# Fitting a minibinder to a Clostridium botulinum CHAP domain

A protein surface that mixes charged, polar and greasy side chains poses a chemical problem: a binder has to cover the greasy parts without stranding charges or hydrogen-bonding groups away from water. Here that surface belongs to a CHAP domain-containing protein from Clostridium botulinum, and the binder is a 91-residue minibinder.

Target sequence: MNKRRGLIQYRNGENEKPKVDDLLVFTDTEFGHVVIVTEVGDDYIEVIQQNMGSSSRDKFTLKYKNKKYFIGGKRSPAGWLRKANYN

Starting binder: MDLKELWKALGSAPPEELIEAAIDFIAYIFERLDDEEKAEPLMRELEELYEEFLRMLRSGRRRSRRYRGNDNVLAIYFYAKLRRERRRRRS

This is the structural model for those sequences.
């Protein structure tokens, strides 16, 4: 379990399911990108992200395979961050 | 280190350092967001970054490496506003 400064890091493909308020972190380009999970469905994740001066919603796939959760679709995050205490 | 310095570090981080830079930036926000005395100054800092980002877009200076990842602050700004509103409704 990677806990730094009150945030827990989960890797994509880990056995912990993403939750609302998790932050997906993308490292697949030179431009870092972080989006916020607003809804978790059985086979999808909805997020809020910035789109040129306005917020927008977006969807990613959520797959459960071999007891592990994978977020994918148009992009795959490296993982997600979660606040250790929801106070 | 303040929020502006953390934002600049995130925007200039090489790919191998992006997750750690993101943790630092996000942790600063979450440490303050759930305490109303700390949340108000935090929202001021976020709004200043948001306005600075908008000025950069209008000036056409968004091509520099310093502006990589700048969209992250806007997503976080809107999320922070939403989370404060949800907390206020629960109380």
């Amino acid at each position: 379990m990677n806990k730094r400064r009150g945030l827990i890091q989960y890797r994509n493909g880990e056995n912990e399911k993403p939750k609302v308020d998790d932050l997906l972190v993308f490292t697949d380009t030179e431009f870092g990108h972080v989006v916020i999970v607003t809804e978790v469905g059985d086979d999808y994740i909805e997020v809020i992200q910035q789109n040129m001066g306005s917020s927008s919603r977006d969807k990613f796939t959520l797959k459960y395979k071999n007891k592990k959760y994978f977020i994918g679709g148009k992009r795959s995050p490296a993982g997600w961050l979660r606040k250790a205490n929801y106070n | 280190m303040d929020l502006k310095e953390l934002w600049k570090a995130l925007g200039s981080a090489p790919p191998e350092e992006l997750i750690e830079a993101a943790i630092d930036f996000i942790a600063y926000i979450f440490e303050r967001l759930d305490d109303e005395e700390k949340a108000e100054p935090l929202m001021r800092e976020l709004e200043e970054l948001y306005e600075e980002f908008l000025r950069m877009l209008r000036s056409g200076r968004r091509r520099s490496r310093r502006y990589r990842g700048n969209d992250n602050v806007l997503a976080i700004y809107f999320y922070a506003k939403l989370r404060r509103e949800r907390r206020r409704r629960r109380s």

Each effect comes from scoring a modelled interface, so structures and outcomes are computed, not measured. Every round makes a mutation in the incumbent, the best binder so far.

## Helix 2 and the loop before helix 4

Q: Round 1 makes P15A in helix 2 of the binder. What happens?

A: Predicted affinity rises sharply, and P15A is carried forward. The starting binder has no reliable placement on the target, whereas A15 rests against target T27 and forms a backbone-to-backbone hydrogen bond with target E30. Alanine has the backbone NH that proline lacks, which may allow this pairing.

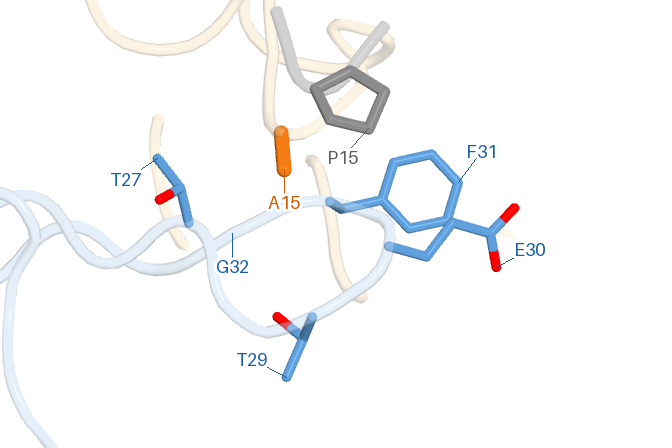
P15A is shown near target T27, E30 and F31, with the old side chain gray, the new one orange and target residues blue. These views use one predicted model apiece and draw its polar contacts as dashes; the text goes by what most predictions agree on, which may be fewer bonds.

Q: How does D71E, in a binder loop, fare in round 2?

A: It scores far below the incumbent. D71 lies against target Q50 and N51 and hydrogen-bonds to the backbone of target M52; with E71, the model no longer places the binder with confidence. The charge is the same, so the extra carbon probably puts the carboxylate out of position.

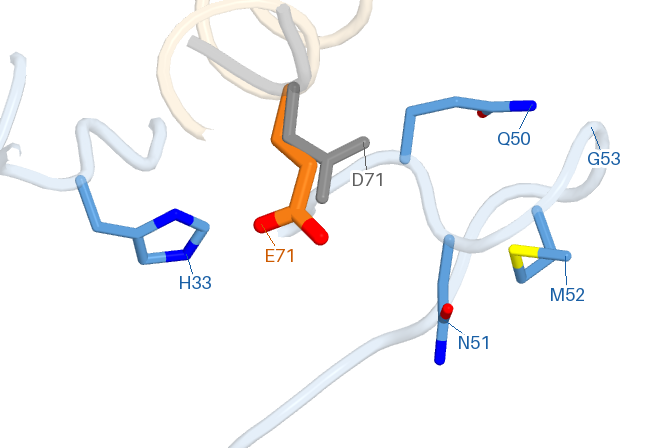
D71E is shown with target Q50, N51 and M52.

Q: Round 3 returns to helix 2 with F30N. What is the effect?

A: The predicted effect is strongly positive, and this becomes the incumbent. Both side chains touch target K83, but a small amide may suit that charged neighbor better than a phenyl ring. The interface also shifts: binder L57 and D71 settle against target M52, and N70 against target F31. Meanwhile, binder Y67 loses its hydrogen bond to target G53, D71 leaves Q50, and I76 leaves L23.

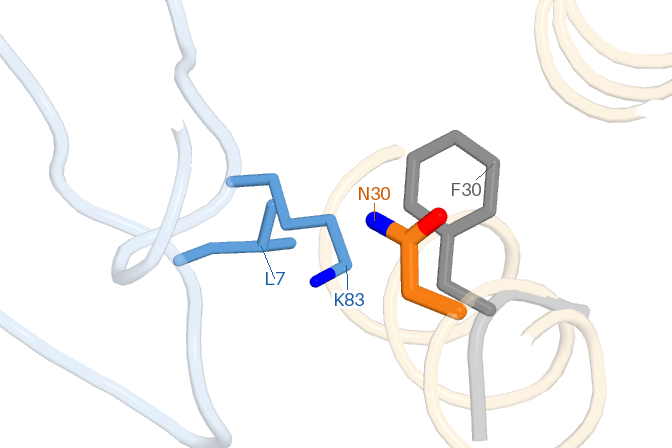
F30N is shown beside target L7 and K83.

Q: What does A27E, in the same helix, do in round 4?

A: Predicted affinity falls steeply. Like alanine, the glutamate touches target R5, but it forms no salt bridge, and binder E31 loses its own bridge to that arginine. The larger side chain may crowd an existing charge pair, so a nearby positive charge is not reason enough to add an acid.

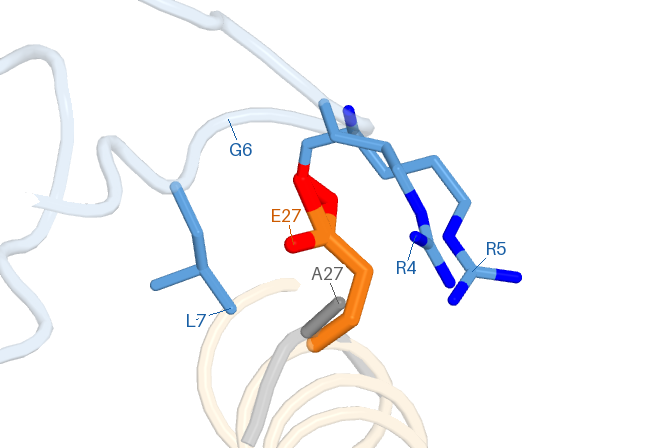
A27E is shown with target R4, R5 and L7.

## Helix 4 and the start of helix 2

Q: Round 5 puts Y79R into helix 4. How does it compare?

A: It is computed to be highly unfavorable. Y79 lies on target L23 and I36, while arginine finds no lasting partner, and binder A75 loses touch with target V34. These greasy strand residues seem to offer a charged group nothing in return for displacing water.

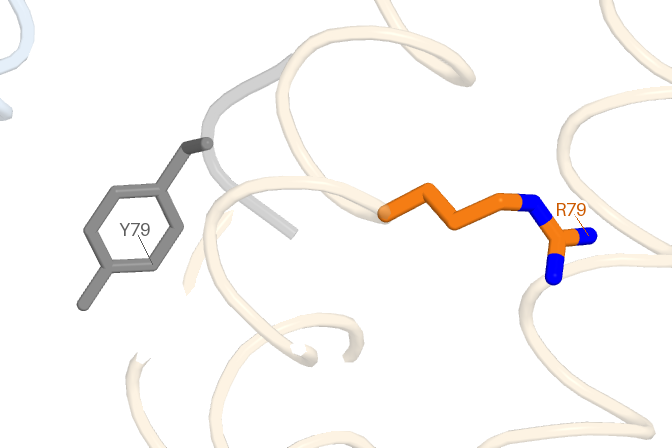
Y79R is shown with the old binder laid onto the new pose and no target residue near enough to draw.

Q: What follows from A15Q in round 6?

A: Predicted affinity decreases. Glutamine keeps the T27 contact and the E30 backbone bond, and adds packing against target T29 and E30. However, binder L57 and D71 leave target M52, and N70 leaves F31. The added bulk may nudge the binder, trading distant contacts for local ones.

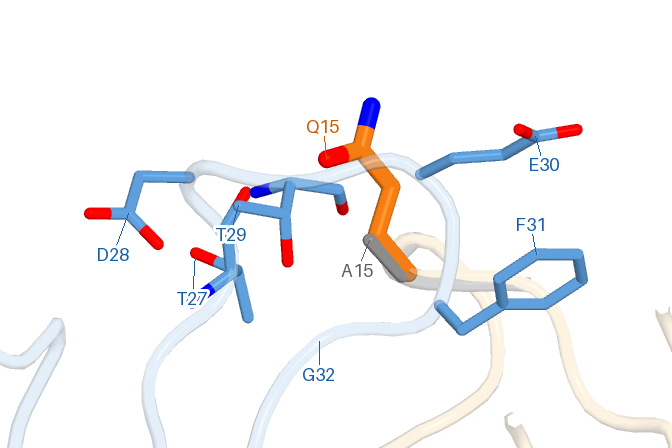
A15Q is shown with target T27, T29 and E30.

Q: In round 7 the mutation is Y79I. What is the result?

A: The variant scores well below the incumbent. Isoleucine still reaches target L23 and I36, but binder L82 comes off I36 and Y67 off M52. Greasiness alone appears insufficient; the reach and flat face of the ring may matter.

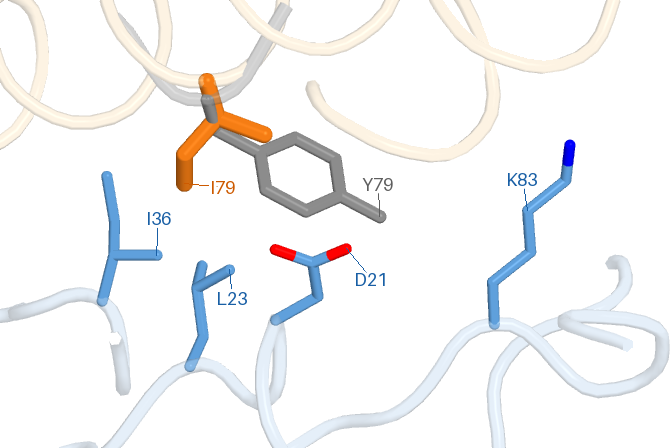
Y79I is shown with target L23 and I36.

Q: Round 8 changes the neighboring position with F78S. How does that score?

A: Predicted affinity is essentially unchanged, so the incumbent stays. The phenyl ring lies against target Q50, and serine hydrogen-bonds to it instead. Glutamine offers both a surface to cover and a polar amide, so one interaction plausibly replaces the other.

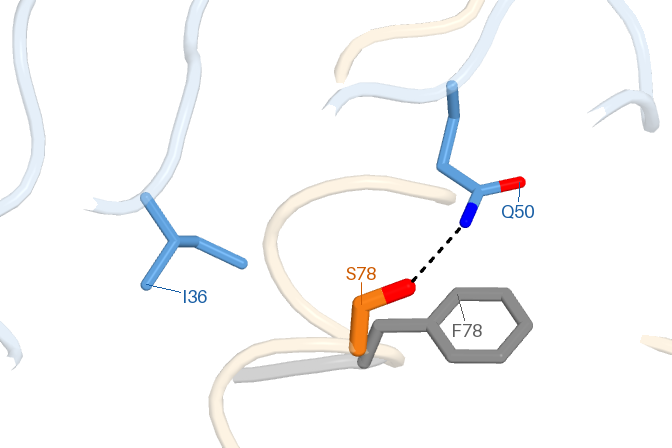
F78S is shown with target I36 and Q50.

## Along the faces of helices 2 and 4

Q: What does N30Q do in round 9?

A: The predicted effect is negative. Glutamine touches target K83 just as asparagine does, and no other contact changes, so the contacts leave the result unexplained. The shorter amide may simply fit better.

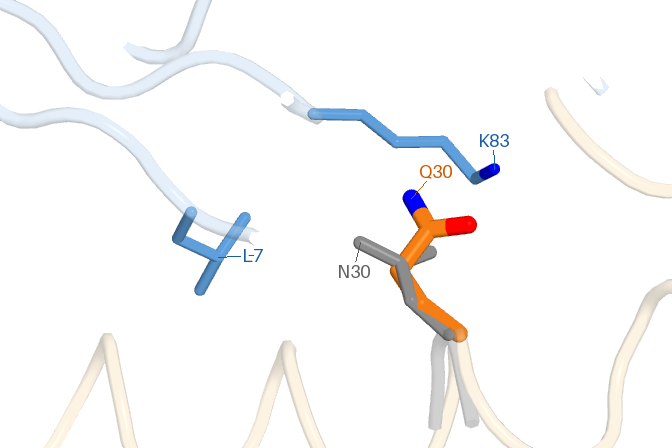
N30Q is shown beside target L7 and K83.

Q: Round 10 makes E20D in helix 2. Where does it land?

A: It scores about level with the incumbent and is not kept. Either acid forms a salt bridge with target R4, whose long, flexible side chain can probably adjust to the difference in reach.

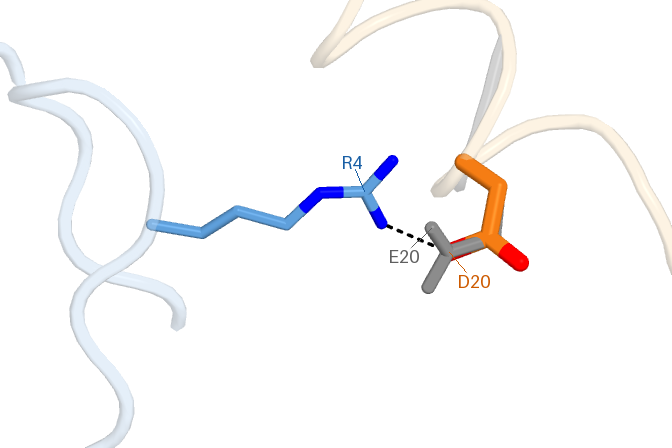
E20D is shown with target R4.

Q: How does A75P, in helix 4, fare in round 11?

A: Predicted affinity falls a long way. Proline still touches target V34, but binder Y67 and D71 lose their packing on target M52, and the D71 hydrogen bond goes too. Proline may distort the start of this helix and displace the preceding loop.

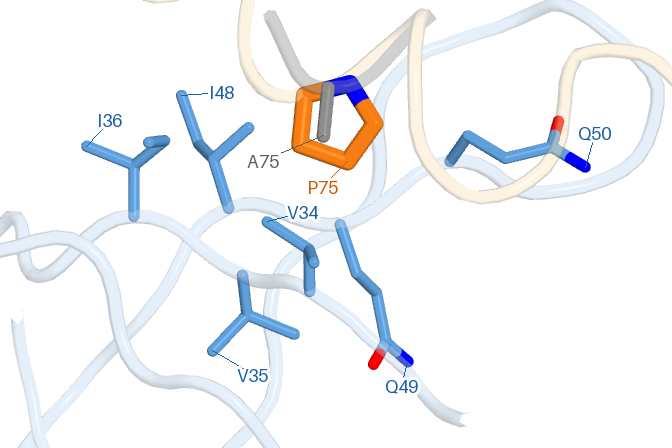
A75P is shown with target V34, I36 and Q50.

Q: Round 12 makes A15P, restoring the original residue with N30 now present. What happens?

A: The mutation is computed to be unfavorable. Proline touches target T27 and E30, but the backbone hydrogen bond disappears, consistent with its missing NH. Binder R65 gains a salt bridge to target E30, which apparently does not compensate, while N70 leaves F31 and D71 stops packing on M52.

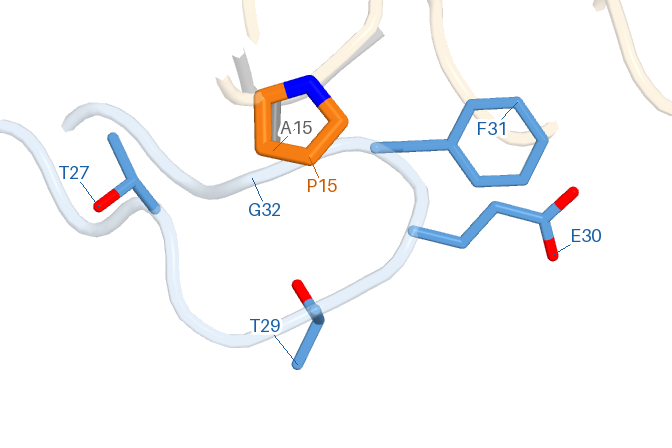
A15P is shown with target T27, E30 and F31.

Q: What is the effect of Y79V in round 13?

A: Predicted affinity decreases sharply. Valine keeps target I36 but no longer reaches L23, and binder L82 and R86 lose packing on target I36 and D21, respectively. Taken with arginine and isoleucine, this suggests that the position needs a large, uncharged ring.

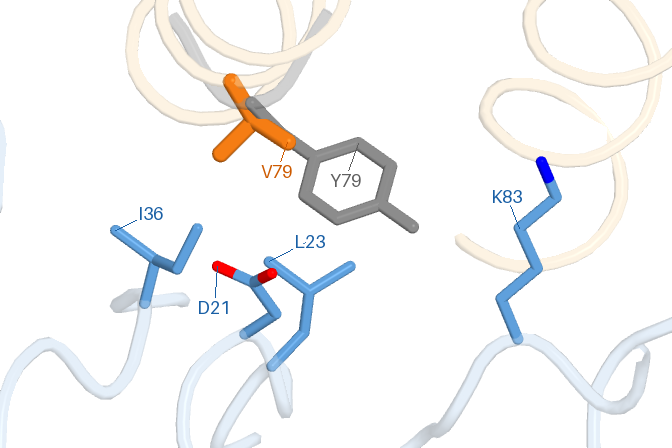
Y79V is shown with target D21, L23 and I36.

## Helix 2 and the loop leading into it

Q: Round 14 places A13L in this binder loop. How does it compare?

A: It scores far below the incumbent. Alanine and leucine each only graze target F31, so direct contacts do not account for the drop. Binder Y67 and D71 lose their packing on target M52, hinting at an indirect shift.

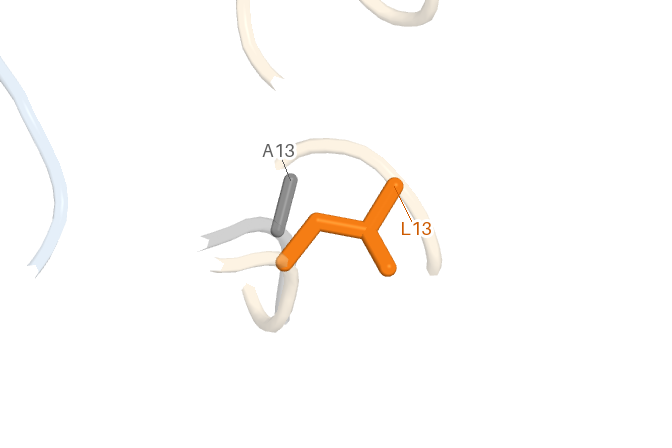
A13L is shown with no target residue near enough to draw.

Q: What does E20Y do in round 15?

A: Predicted affinity falls. The salt bridge to target R4 is lost, and tyrosine makes no persistent contact in its place, although binder I19 gains target Q9 and L81. Since aspartate is tolerated here, the negative charge is probably what counts.

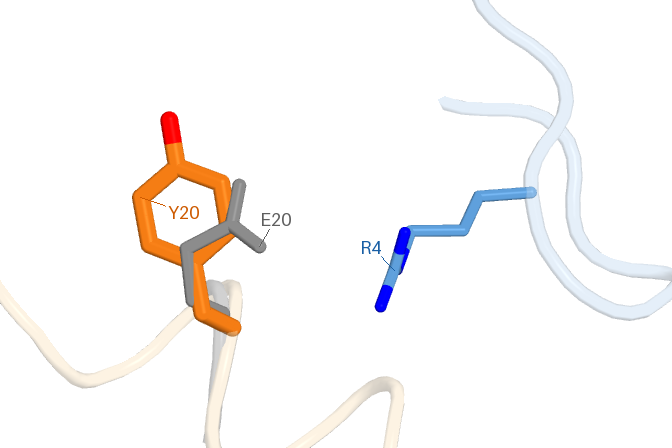
E20Y is shown with target R4.

Q: Round 16 makes E31L. What is the outcome?

A: The predicted effect is negative. Binder E31 forms a salt bridge with target R5, whereas leucine has no stable contact with the target. Losing that charge pair is the likely cost, though binder Y67 also slips off target M52.

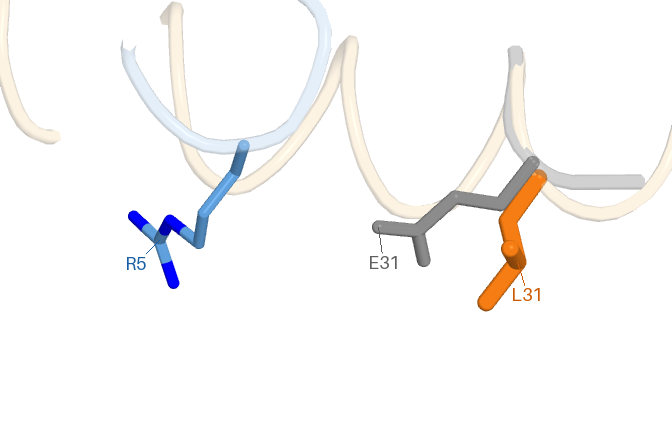
E31L is shown with target R5.

## The whole interface

The best design overall is the round 3 incumbent, P15A+F30N. It scores far above the starting binder, and its interface is predicted with confidence.

Final binder: MDLKELWKALGSAPAEELIEAAIDFIAYINERLDDEEKAEPLMRELEELYEEFLRMLRSGRRRSRRYRGNDNVLAIYFYAKLRRERRRRRS

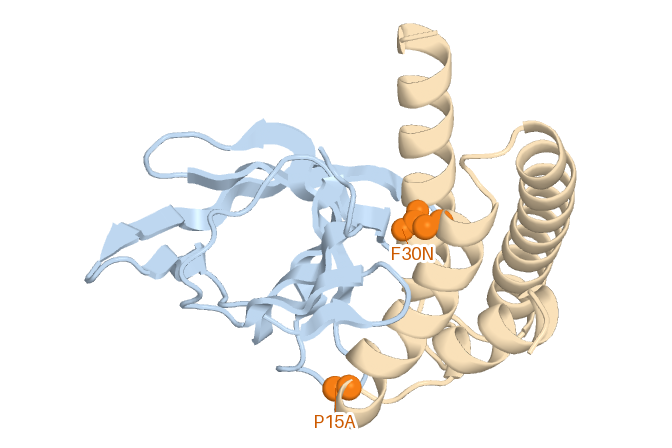
The final complex has the target in pale blue, the binder in pale orange and the side chains changed by P15A+F30N as orange spheres.

The predictions favor a greasy center bordered by charge pairs. Binder Y79 covers target L23 and I36, and is preferred to every replacement tried. Binder L18, I19, I23, I26 and L82 add nonpolar packing on the target's strands, though their roles are untested.

At the border, the predictions favor acids at binder 20 (either length) and 31, facing target R4 and R5. Binder D24 also pairs with those arginines, D34 with target K83, and R83 and R86 with target D21, none of them tested by mutation.

Elsewhere, small side chains are favored: alanine at binder 15 with its backbone bond to target E30, asparagine at 30 beside target K83, aspartate at 71 against target M52, and alanine at 13, 27 and 75. Binder 78 accepts phenylalanine or serine against target Q50.

The predictions argue against proline at 15 or 75, longer side chains at 13, 15, 27, 30 or 71, charged or small branched residues at 79, and removing the acids at 20 and 31. Many unfavorable mutations also loosen contacts with target M52 or F31, so those are worth checking even when a mutation lies far away.